Student: The target is a bacterial acylphosphatase: MNESVRLTAWVRGRVQGVGFRWYTRANALRIGELAGFASNLEDGRVQVVAEGPKVGCEELLAWLRTGDTPGRVDGVTEIWDTPRGGYDSFEIR

The starting antibody Fv, with each chain numbered sequentially, is: VH: EVQLVESGGGLVQPKGSLKLSCAASGFNFKYTAMNWVRQAPGKGLEWVARIETSFRNYVTYYADSVKDRFTISRDDSQSMLYLQMNNLKTEDTAMYYCVRWPFPYWGQGTSVTVSS VL: DIQMTQSPASLSASVGETVTITCRASGNIDNDLAWFQQKQGKSPQLLVYNGKSLEDGVPSRFSGSGSGTQYSLKINSLQPEDFGSYYCQHLGPTPLTFGGGTKLEIK

The two are predicted to dock like this:
Amino acid sequence: MNESVRLTAWVRGRVQGVGFRWYTRANALRIGELAGFASNLEDGRVQVVAEGPKVGCEELLAWLRTGDTPGRVDGVTEIWDTPRGGYDSFEIR
Amino acid sequence: EVQLVESGGGLVQPKGSLKLSCAASGFNFKYTAMNWVRQAPGKGLEWVARIETSFRNYVTYYADSVKDRFTISRDDSQSMLYLQMNNLKTEDTAMYYCVRWPFPYWGQGTSVTVSS
Amino acid sequence: DIQMTQSPASLSASVGETVTITCRASGNIDNDLAWFQQKQGKSPQLLVYNGKSLEDGVPSRFSGSGSGTQYSLKINSLQPEDFGSYYCQHLGPTPLTFGGGTKLEIK
Repeated sequence: MNESVRLTAWVRGRVQGVGFRWYTRANALRIGELAGFASNLEDGRVQVVAEGPKVGCEELLAWLRTGDTPGRVDGVTEIWDTPRGGYDSFEIR
Repeated sequence: EVQLVESGGGLVQPKGSLKLSCAASGFNFKYTAMNWVRQAPGKGLEWVARIETSFRNYVTYYADSVKDRFTISRDDSQSMLYLQMNNLKTEDTAMYYCVRWPFPYWGQGTSVTVSS
Repeated sequence: DIQMTQSPASLSASVGETVTITCRASGNIDNDLAWFQQKQGKSPQLLVYNGKSLEDGVPSRFSGSGSGTQYSLKINSLQPEDFGSYYCQHLGPTPLTFGGGTKLEIK
């Protein structure tokens, strides 16, 4: 039985203007069954929201932390919550 | 620095077998889906196989042209990707590349020649 | 599965010319498309992702465009280092699919 969760991650580092959001979306699509978005924040961070099976969200988070991302990830802070819904796909905002 | 180093290529006769290896370094291999892609001499790129991470129970996918003859596998503790190739055909002659996905990085390739 | 049809298969051009290479997808891929350059004897290198975004370090004479099922790579004012092969790739969740490639040769 799939457990659906909401992951929100804030990624800091040199992560804007380097294709980070696009590769995040590509990974979410590879993992499958994830919906949400990646968005640039004004303070230079990227916000990632993903809803779907917990194993899939955990895989995405592991990639954000320790995968070979574009740019340079200096840290990731995350929270877990229940899904809110309302996402049709995984988008770049 | 990311490195993908393929090895194990060589000359082999039809119906023979060969096992390719790819040593990965400079990134966290266990969180990355991995592929083999090949290129016959003077031809374009052909995807061969993919293996997922432990999060997806190492699910594998194969091109129809190699299904049931090739087996992709990985050893996350050693950061190694493998391709076991059985019942080789002359059509399998190609440069074989180890490729990360979706953030692409390509190894330098290892050459396989299947010839009698 | 999405199929990628790339044209032309080969192209001869002179330094300073402008060329365009095209890829058509068998279904809408919503800019999930990358372009790669492969110089002779080398592995492919990423040029363009997301249909039109240049990878860091790629000269501005390269540009990607398109949407839906039709995509193009344009190279303005060709330089000697631009000769080689070019491939489009759909980055979908199922098998990686490549266009057939375009050999760009010096005239």

Tutor: All structures and binding outcomes here are computed predictions, not measurements.

Student: The first step puts serine in place of VH Ala33, in CDR-H1. The starting pose is too uncertain to say what alanine touches. Does serine make the binder stick better?

Tutor: Yes, predicted binding improves, and this becomes the running best. A credible pose emerges, with Ser33 against target Arg30. A small polar group plausibly suits that charged neighbor, though this contact hardly explains the whole change.

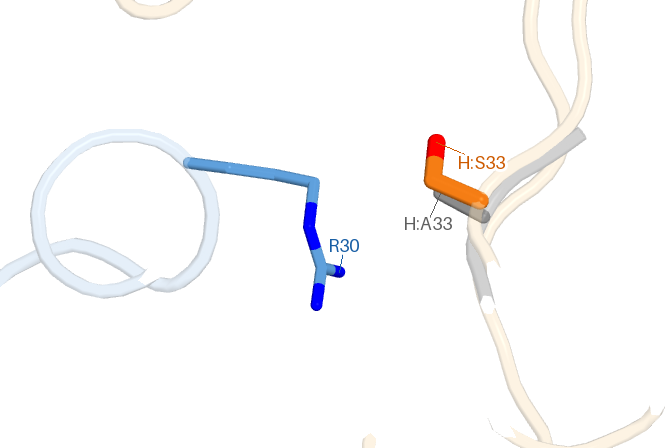
Serine replaces VH Ala33 near target Arg30, with the old side chain gray, the new one orange and target residues blue. The close-ups each come from a single predicted structure, whose polar contacts are dashed; the discussion ignores those that don't recur across predictions.

Student: VH Phe103, in CDR-H3, rests on target Tyr23, Asp68, Thr69 and Pro70. Relative to the running best, is a leucine variant tighter or looser?

Tutor: Neither; predicted affinity matches, so phenylalanine stays. Leucine covers the same residues, and VH Asn28 now leans on target Thr66. The patch apparently accepts hydrophobic bulk without a ring.

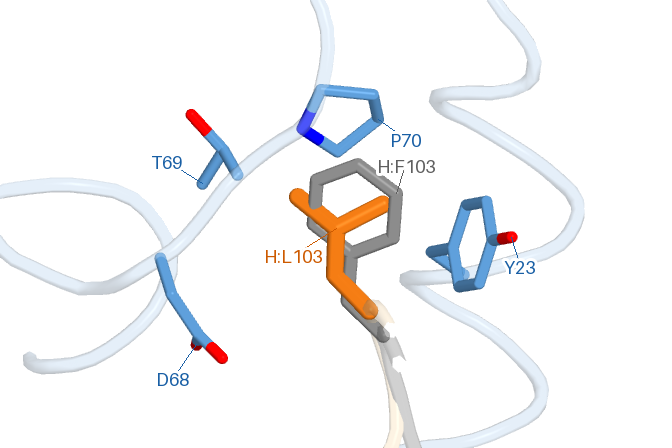
Leucine replaces VH Phe103 beside target Tyr23, Asp68, Thr69 and Pro70.

Student: Now that leucine comes with asparagine in place of VL Asp32, which forms a salt bridge with target Arg25. Would dropping this pair mean missing a better binder?

Tutor: No, it is predicted to bind about the same, and neither mutation is kept. Leucine misses target Thr69, while asparagine only grazes Trp22, Arg25 and Leu29. VL Asp30 takes up a salt bridge with Arg25, perhaps compensating.

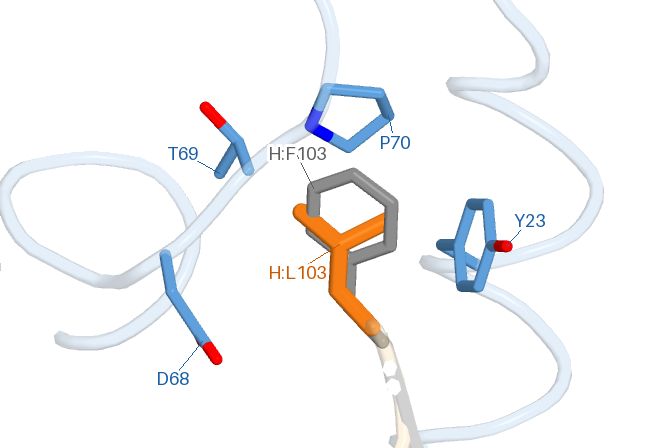
Leucine replaces VH Phe103 near target Tyr23, Asp68, Thr69 and Pro70.

Student: VL Tyr49, a framework residue, lies against target Gly19 and Trp22 and hydrogen-bonds to the Gly19 backbone. Tighter or looser with aspartate in its place?

Tutor: Far looser in the prediction, with no reliable pose left. Aspartate is probably too short to reach that backbone, and it offers a charge where the target's tryptophan had an aromatic partner.

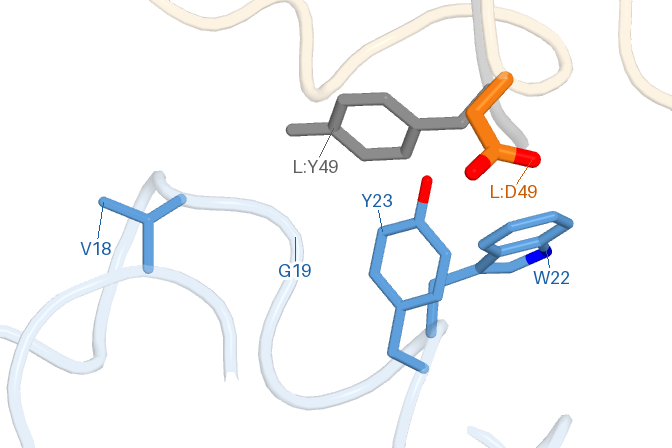
Aspartate replaces VL Tyr49, overlaid on the earlier pose near target Gly19, Trp22 and Tyr23.

Student: Does asparagine in place of VL Asp32, the partner of target Arg25, help on its own?

Tutor: No, predicted binding is far worse and the pose becomes uncertain. Losing the salt bridge may contribute, but the same mutation was tolerated alongside VH Leu103, and the contacts don't explain that difference.

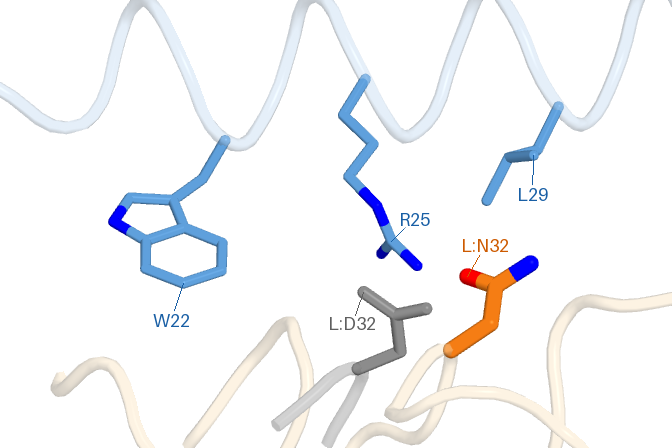
Asparagine replaces VL Asp32 near target Trp22, Arg25 and Leu29.

Student: Next come leucine in place of VH Phe55, tyrosine in place of VH Arg56 and leucine in place of VH Pro104. Phe55 covers target Glu58, Glu59 and Ala62, and Pro104 touches Tyr23. Arg56 rests on target Ile31 and hydrogen-bonds to the backbone of Arg30 and Ile31, close to Arg30's like charge. Is this variant tighter or looser than the running best?

Tutor: Much looser, as modelled, and without a trustworthy pose. Lost backbone bonds, a smaller hydrophobic surface or an altered CDR-H3 shape could each be responsible; this step cannot separate them.

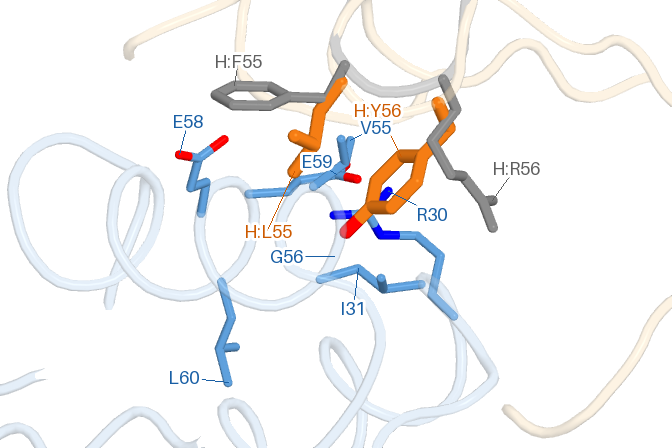
Tyrosine and leucine replace VH Arg56 and Phe55, overlaid on the earlier pose near target Arg30, Ile31, Glu58 and Glu59.

Student: Consider threonine in place of VH Asn28, which hydrogen-bonds to the target's Thr66 backbone, with leucine in place of VL Asp32, salt-bridged to Arg25. Would skipping them cost me a better binder?

Tutor: Yes, keep them; predicted binding is far better, giving a new running best. Thr28 sits against target Thr66 and hydrogen-bonds with Asp68, which VH Arg100 releases. Leu32 nestles among target Trp22, Ala26 and Leu29, while VL Asp30 engages Arg25 through a salt bridge and a backbone hydrogen bond. That nonpolar helix face plausibly suits leucine better than aspartate or asparagine, and position 32 evidently needn't supply the salt bridge. Neither mutation can be credited alone.

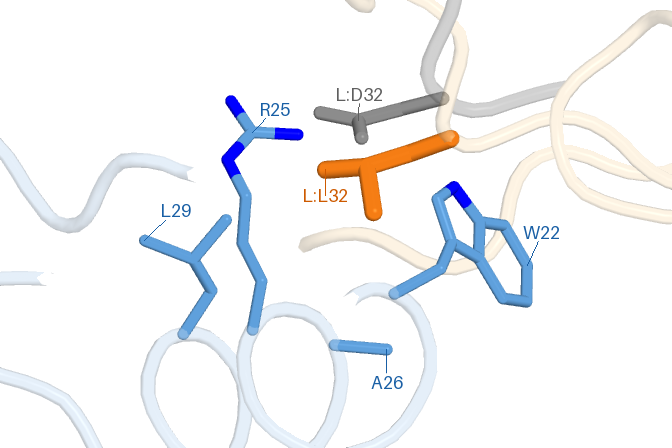
Leucine replaces VL Asp32 among target Trp22, Arg25, Ala26 and Leu29.

Student: VH Phe27 touches target Asp68, and VH Pro102 touches target Asn27. Tighter or looser with tyrosine in place of Phe27 and phenylalanine in place of Pro102?

Tutor: Looser, by prediction. Tyr27 makes no lasting contact, and Phe102 meets target Tyr23 instead of Asn27. VH Arg100 regains Asp68, but VH Thr28 loses its backbone bond there and VH Ser33 leaves Arg30. Either mutation might be shifting the loops.

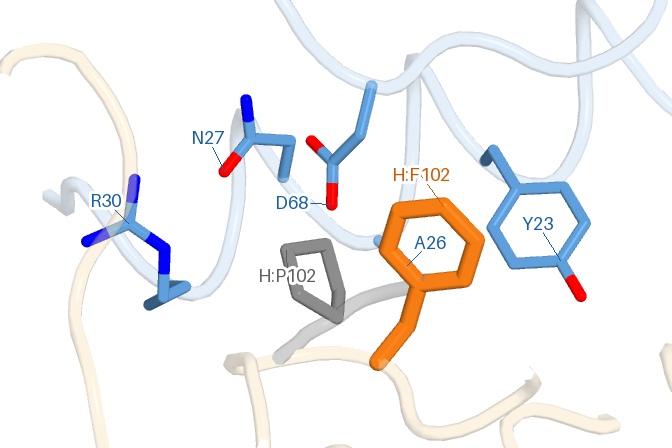
Phenylalanine replaces VH Pro102 near target Tyr23, Ala26, Asn27 and Arg30.

Student: VL Asn50, in CDR-L2, both touches and hydrogen-bonds to target Trp22. Does serine in its place improve binding?

Tutor: No, predicted binding stays roughly where it was, so asparagine remains. Serine keeps the contact without the hydrogen bond, suggesting that bond is dispensable.

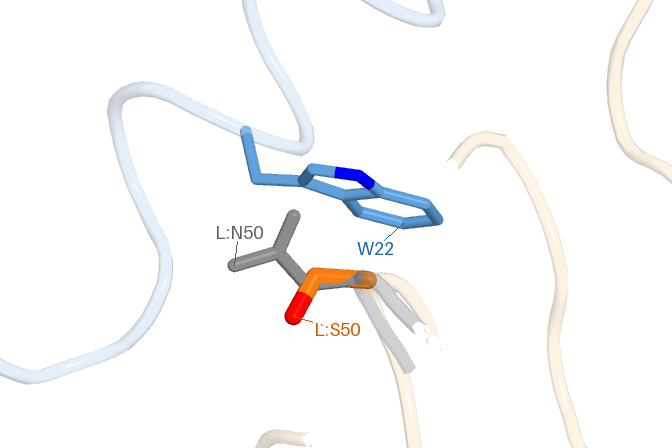
Serine replaces VL Asn50 beside target Trp22.

Student: VL Asn31 hydrogen-bonds to target Trp22 through its own backbone. How does valine there compare with the running best?

Tutor: Computed affinity is about equal, and valine isn't adopted. It makes the same backbone bond, which probably explains why the side chain matters little.

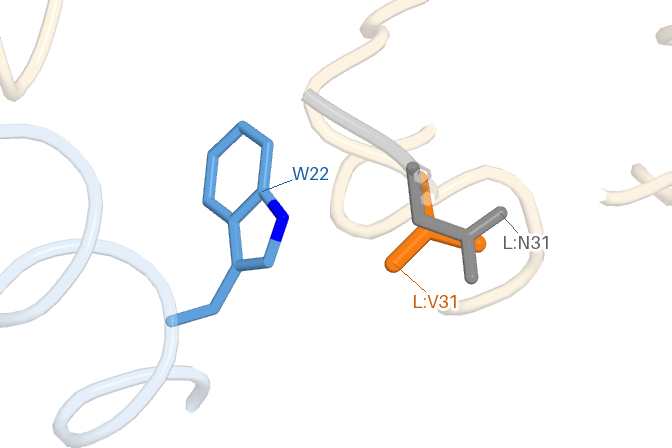
Valine replaces VL Asn31 near target Trp22.

Student: Leucine in place of VH Phe103 comes up again, with the ring now on target Tyr23, Thr69 and Pro70. Would I miss anything by dropping it?

Tutor: Yes, it is predicted to bind better and joins the running best. Leucine touches the same residues, so contacts don't explain the gain. It may fit better now that VH Thr28 and VL Leu32 are present; a neutral mutation can behave differently in another background.

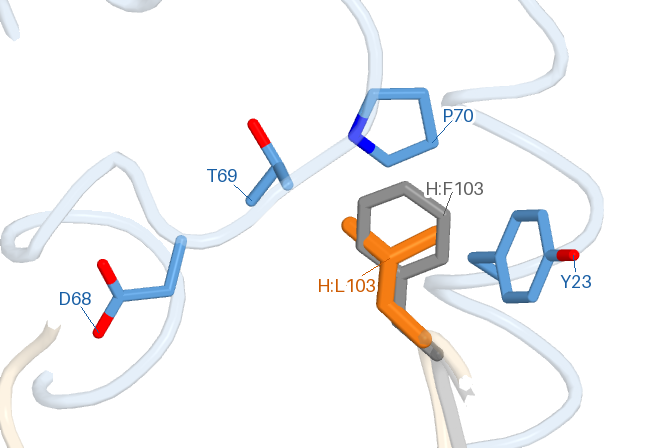
Leucine replaces VH Phe103 near target Tyr23, Asp68, Thr69 and Pro70.

Student: Now aspartate in place of VH Thr28, tyrosine in place of VH Arg50 and asparagine in place of VL Asp30. Thr28 holds target Thr66 and Asp68, Arg50 skims Arg30, and Asp30 has its salt bridge and backbone bond to Arg25. Tighter or looser?

Tutor: Far looser in the model. Asp28 keeps target Thr66 but loses the backbone bond to Asp68, and Tyr50 still only skims Arg30. Asn30 keeps its backbone bond and touches Leu29, but the salt bridge is gone. VH Thr53 also loses its bond to target Glu59. Removing Arg25's partner and putting an acid near Asp68 are both plausible causes.

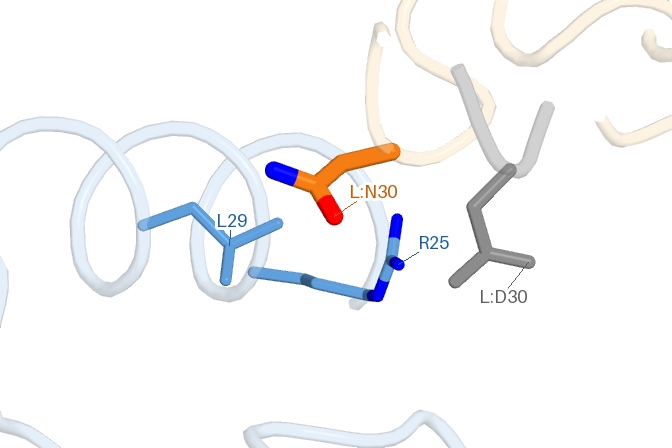
Asparagine replaces VL Asp30 near target Arg25 and Leu29, with the old binder overlaid on the new pose.

Student: This step has lysine in place of VH Arg56, tyrosine in place of VH Trp101 and serine in place of VL Pro95. Arg56 bonds to the backbone of target Arg30 and Ile31, rests on Ile31 and pairs with Glu59, but lies near Arg30's positive charge. Trp101 brushes Arg30, and Pro95 has no stable contact. Do they help?

Tutor: Yes, predicted binding improves, and all three are carried forward. Lys56 keeps the backbone bonds and avoids the close approach of like charges, though it gives up its other contacts. Tyr101 settles against target Arg30, VH Pro102 gains Tyr23, and Ser95 remains out of contact. A better fit around Arg30 seems likely, but no mutation is isolated.

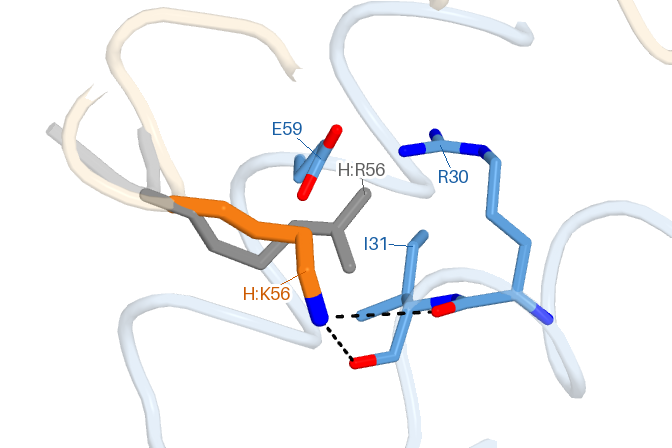
Lysine replaces VH Arg56 near target Arg30, Ile31 and Glu59.

Student: Back to VL Asn50, which touches and hydrogen-bonds to target Trp22. Is leucine there tighter or looser than the running best?

Tutor: It is predicted to be looser. Leucine scarcely reaches the tryptophan, although VH Pro102 gains target Ala26. Since serine was tolerated without the hydrogen bond, poor fit of the branched, nonpolar side chain is the likelier cause.

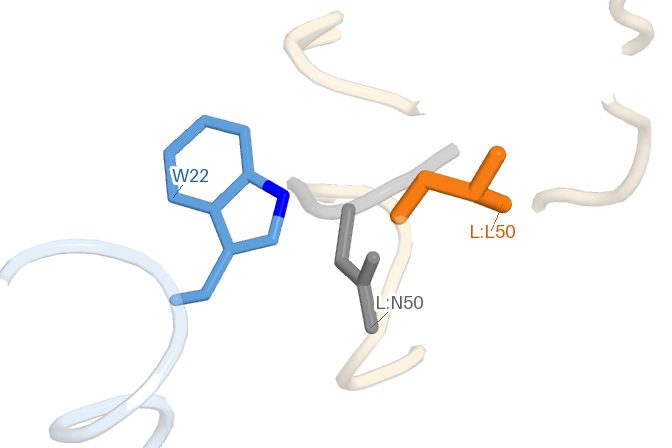
Leucine replaces VL Asn50 beside target Trp22.

Student: VH Tyr31 lies on target Ala62 and Thr66, and VH Tyr101 on Arg30. Would I miss a better binder by dropping phenylalanine in place of Tyr31 with lysine in place of Tyr101?

Tutor: No, drop them; predicted binding falls sharply. Both keep their neighbors, but VH Thr28 loses its backbone bond to target Asp68, and VL Leu32 leaves Trp22. Lysine's positive charge against Arg30 is a reasonable suspect, though the missing hydroxyl at 31 could also matter.

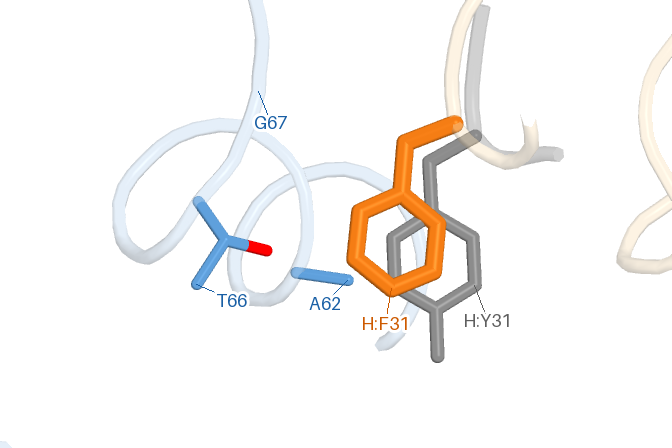
Phenylalanine replaces VH Tyr31 near target Ala62 and Thr66.

Student: VH Ser33 and Tyr101 both touch target Arg30. Tighter or looser with tyrosine in place of Ser33 and glutamate in place of Tyr101?

Tutor: Looser, the prediction says. Both still touch Arg30, and Tyr33 adds a hydrogen bond to target Glu59. However, VH Glu52 loses its salt bridge with Arg30, and Glu101 forms no replacement. The bulky tyrosine may crowd Glu52 out, or position 101 may need its ring.

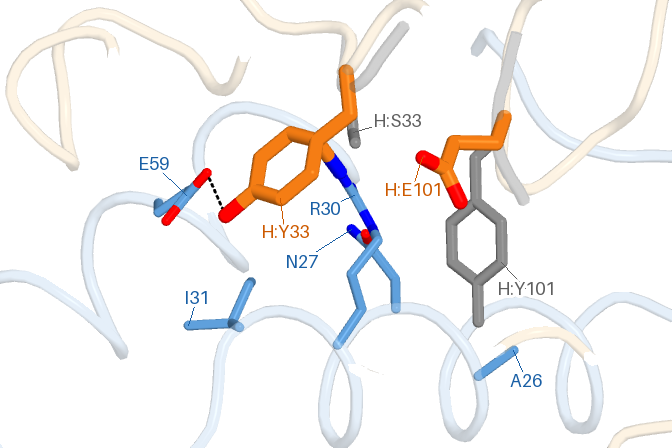
Tyrosine and glutamate replace VH Ser33 and Tyr101 near target Asn27, Arg30 and Glu59.

Student: VH Pro102 now rests on target Tyr23 and Asn27. Does phenylalanine in its place, alone this time, strengthen binding?

Tutor: No, predicted binding is far worse. The ring keeps those neighbors and reaches target Trp63, but VH Pro104 loses Tyr23. Both variants with Phe102 fare poorly, suggesting that compact, rigid proline shapes CDR-H3 for this surface.

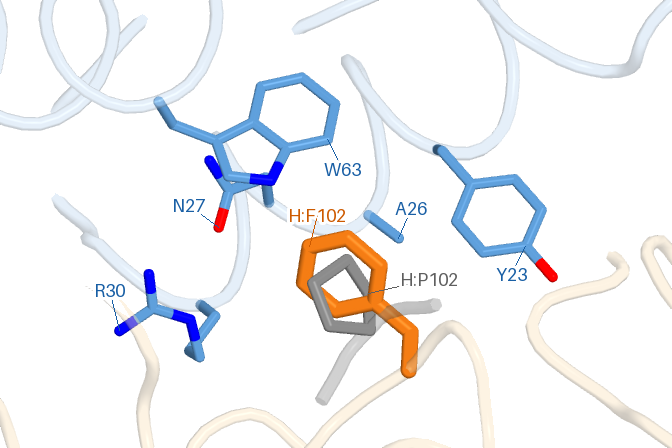
Phenylalanine replaces VH Pro102 near target Tyr23, Asn27 and Trp63.

Student: VL Leu33 has only a glancing contact with target Trp22. Is isoleucine in its place tighter or looser than the running best?

Tutor: Neither; predicted affinity is about unchanged, and leucine stays. Isoleucine is just as peripheral, so the target probably senses little difference.

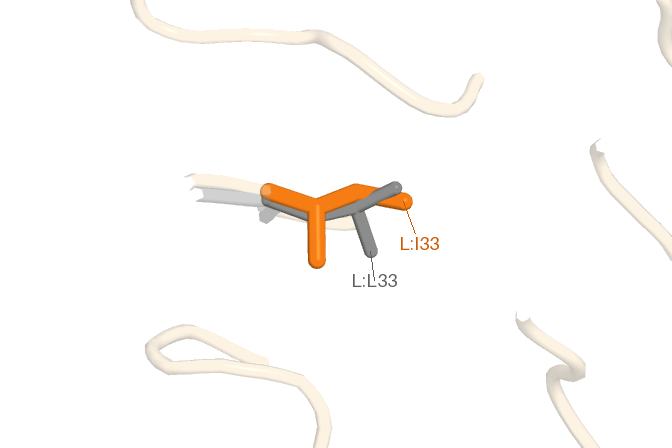
Isoleucine replaces VL Leu33, with no target residue close enough to be drawn.

Student: Which design is best overall?

Tutor: The one carrying VH Thr28, Ser33, Lys56, Tyr101 and Leu103 with VL Leu32 and Ser95. It has a confidently modelled interface and is predicted to bind far better than the start: VH: EVQLVESGGGLVQPKGSLKLSCAASGFTFKYTSMNWVRQAPGKGLEWVARIETSFKNYVTYYADSVKDRFTISRDDSQSMLYLQMNNLKTEDTAMYYCVRYPLPYWGQGTSVTVSS VL: DIQMTQSPASLSASVGETVTITCRASGNIDNLLAWFQQKQGKSPQLLVYNGKSLEDGVPSRFSGSGSGTQYSLKINSLQPEDFGSYYCQHLGPTSLTFGGGTKLEIK

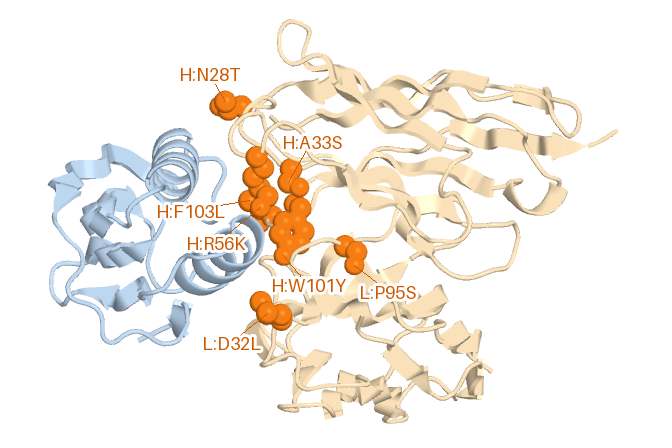
The final complex shows the target in pale blue, the binder in pale orange and side chains that differ from the start as orange spheres.

Student: What does this target want from a binder?

Tutor: The predictions favor covering the helix from target Trp22 to Ile31. Around Trp22, that means aromatic VL Tyr49, hydrophobic VL Leu32 and Leu91, and a small polar residue at VL 50, with acidic VL Asp30 serving Arg25. Target Tyr23 takes VH Pro102, Pro104 and Leu103, the leucine also reaching the Thr69 and Pro70 loop.

Around target Arg30, they favor small VH Ser33, acidic Glu52, aromatic Tyr101 and Lys56 as a donor to the backbone. VH Thr53, Phe55 and Tyr31 cover the helix bearing target Glu59 and Ala62, while VH Thr28 hydrogen-bonds to Asp68. Several of these preferences rest on combined mutations or modelled contacts alone.

The predictions argue against aspartate at VL 49, leucine at VL 50 and phenylalanine at VH 102. Less certainly, they discourage charge at VH 101, bulk at VH 33 and leaving target Arg25 without an acidic partner. An added contact is no guarantee of better predicted binding, especially when existing ones are lost.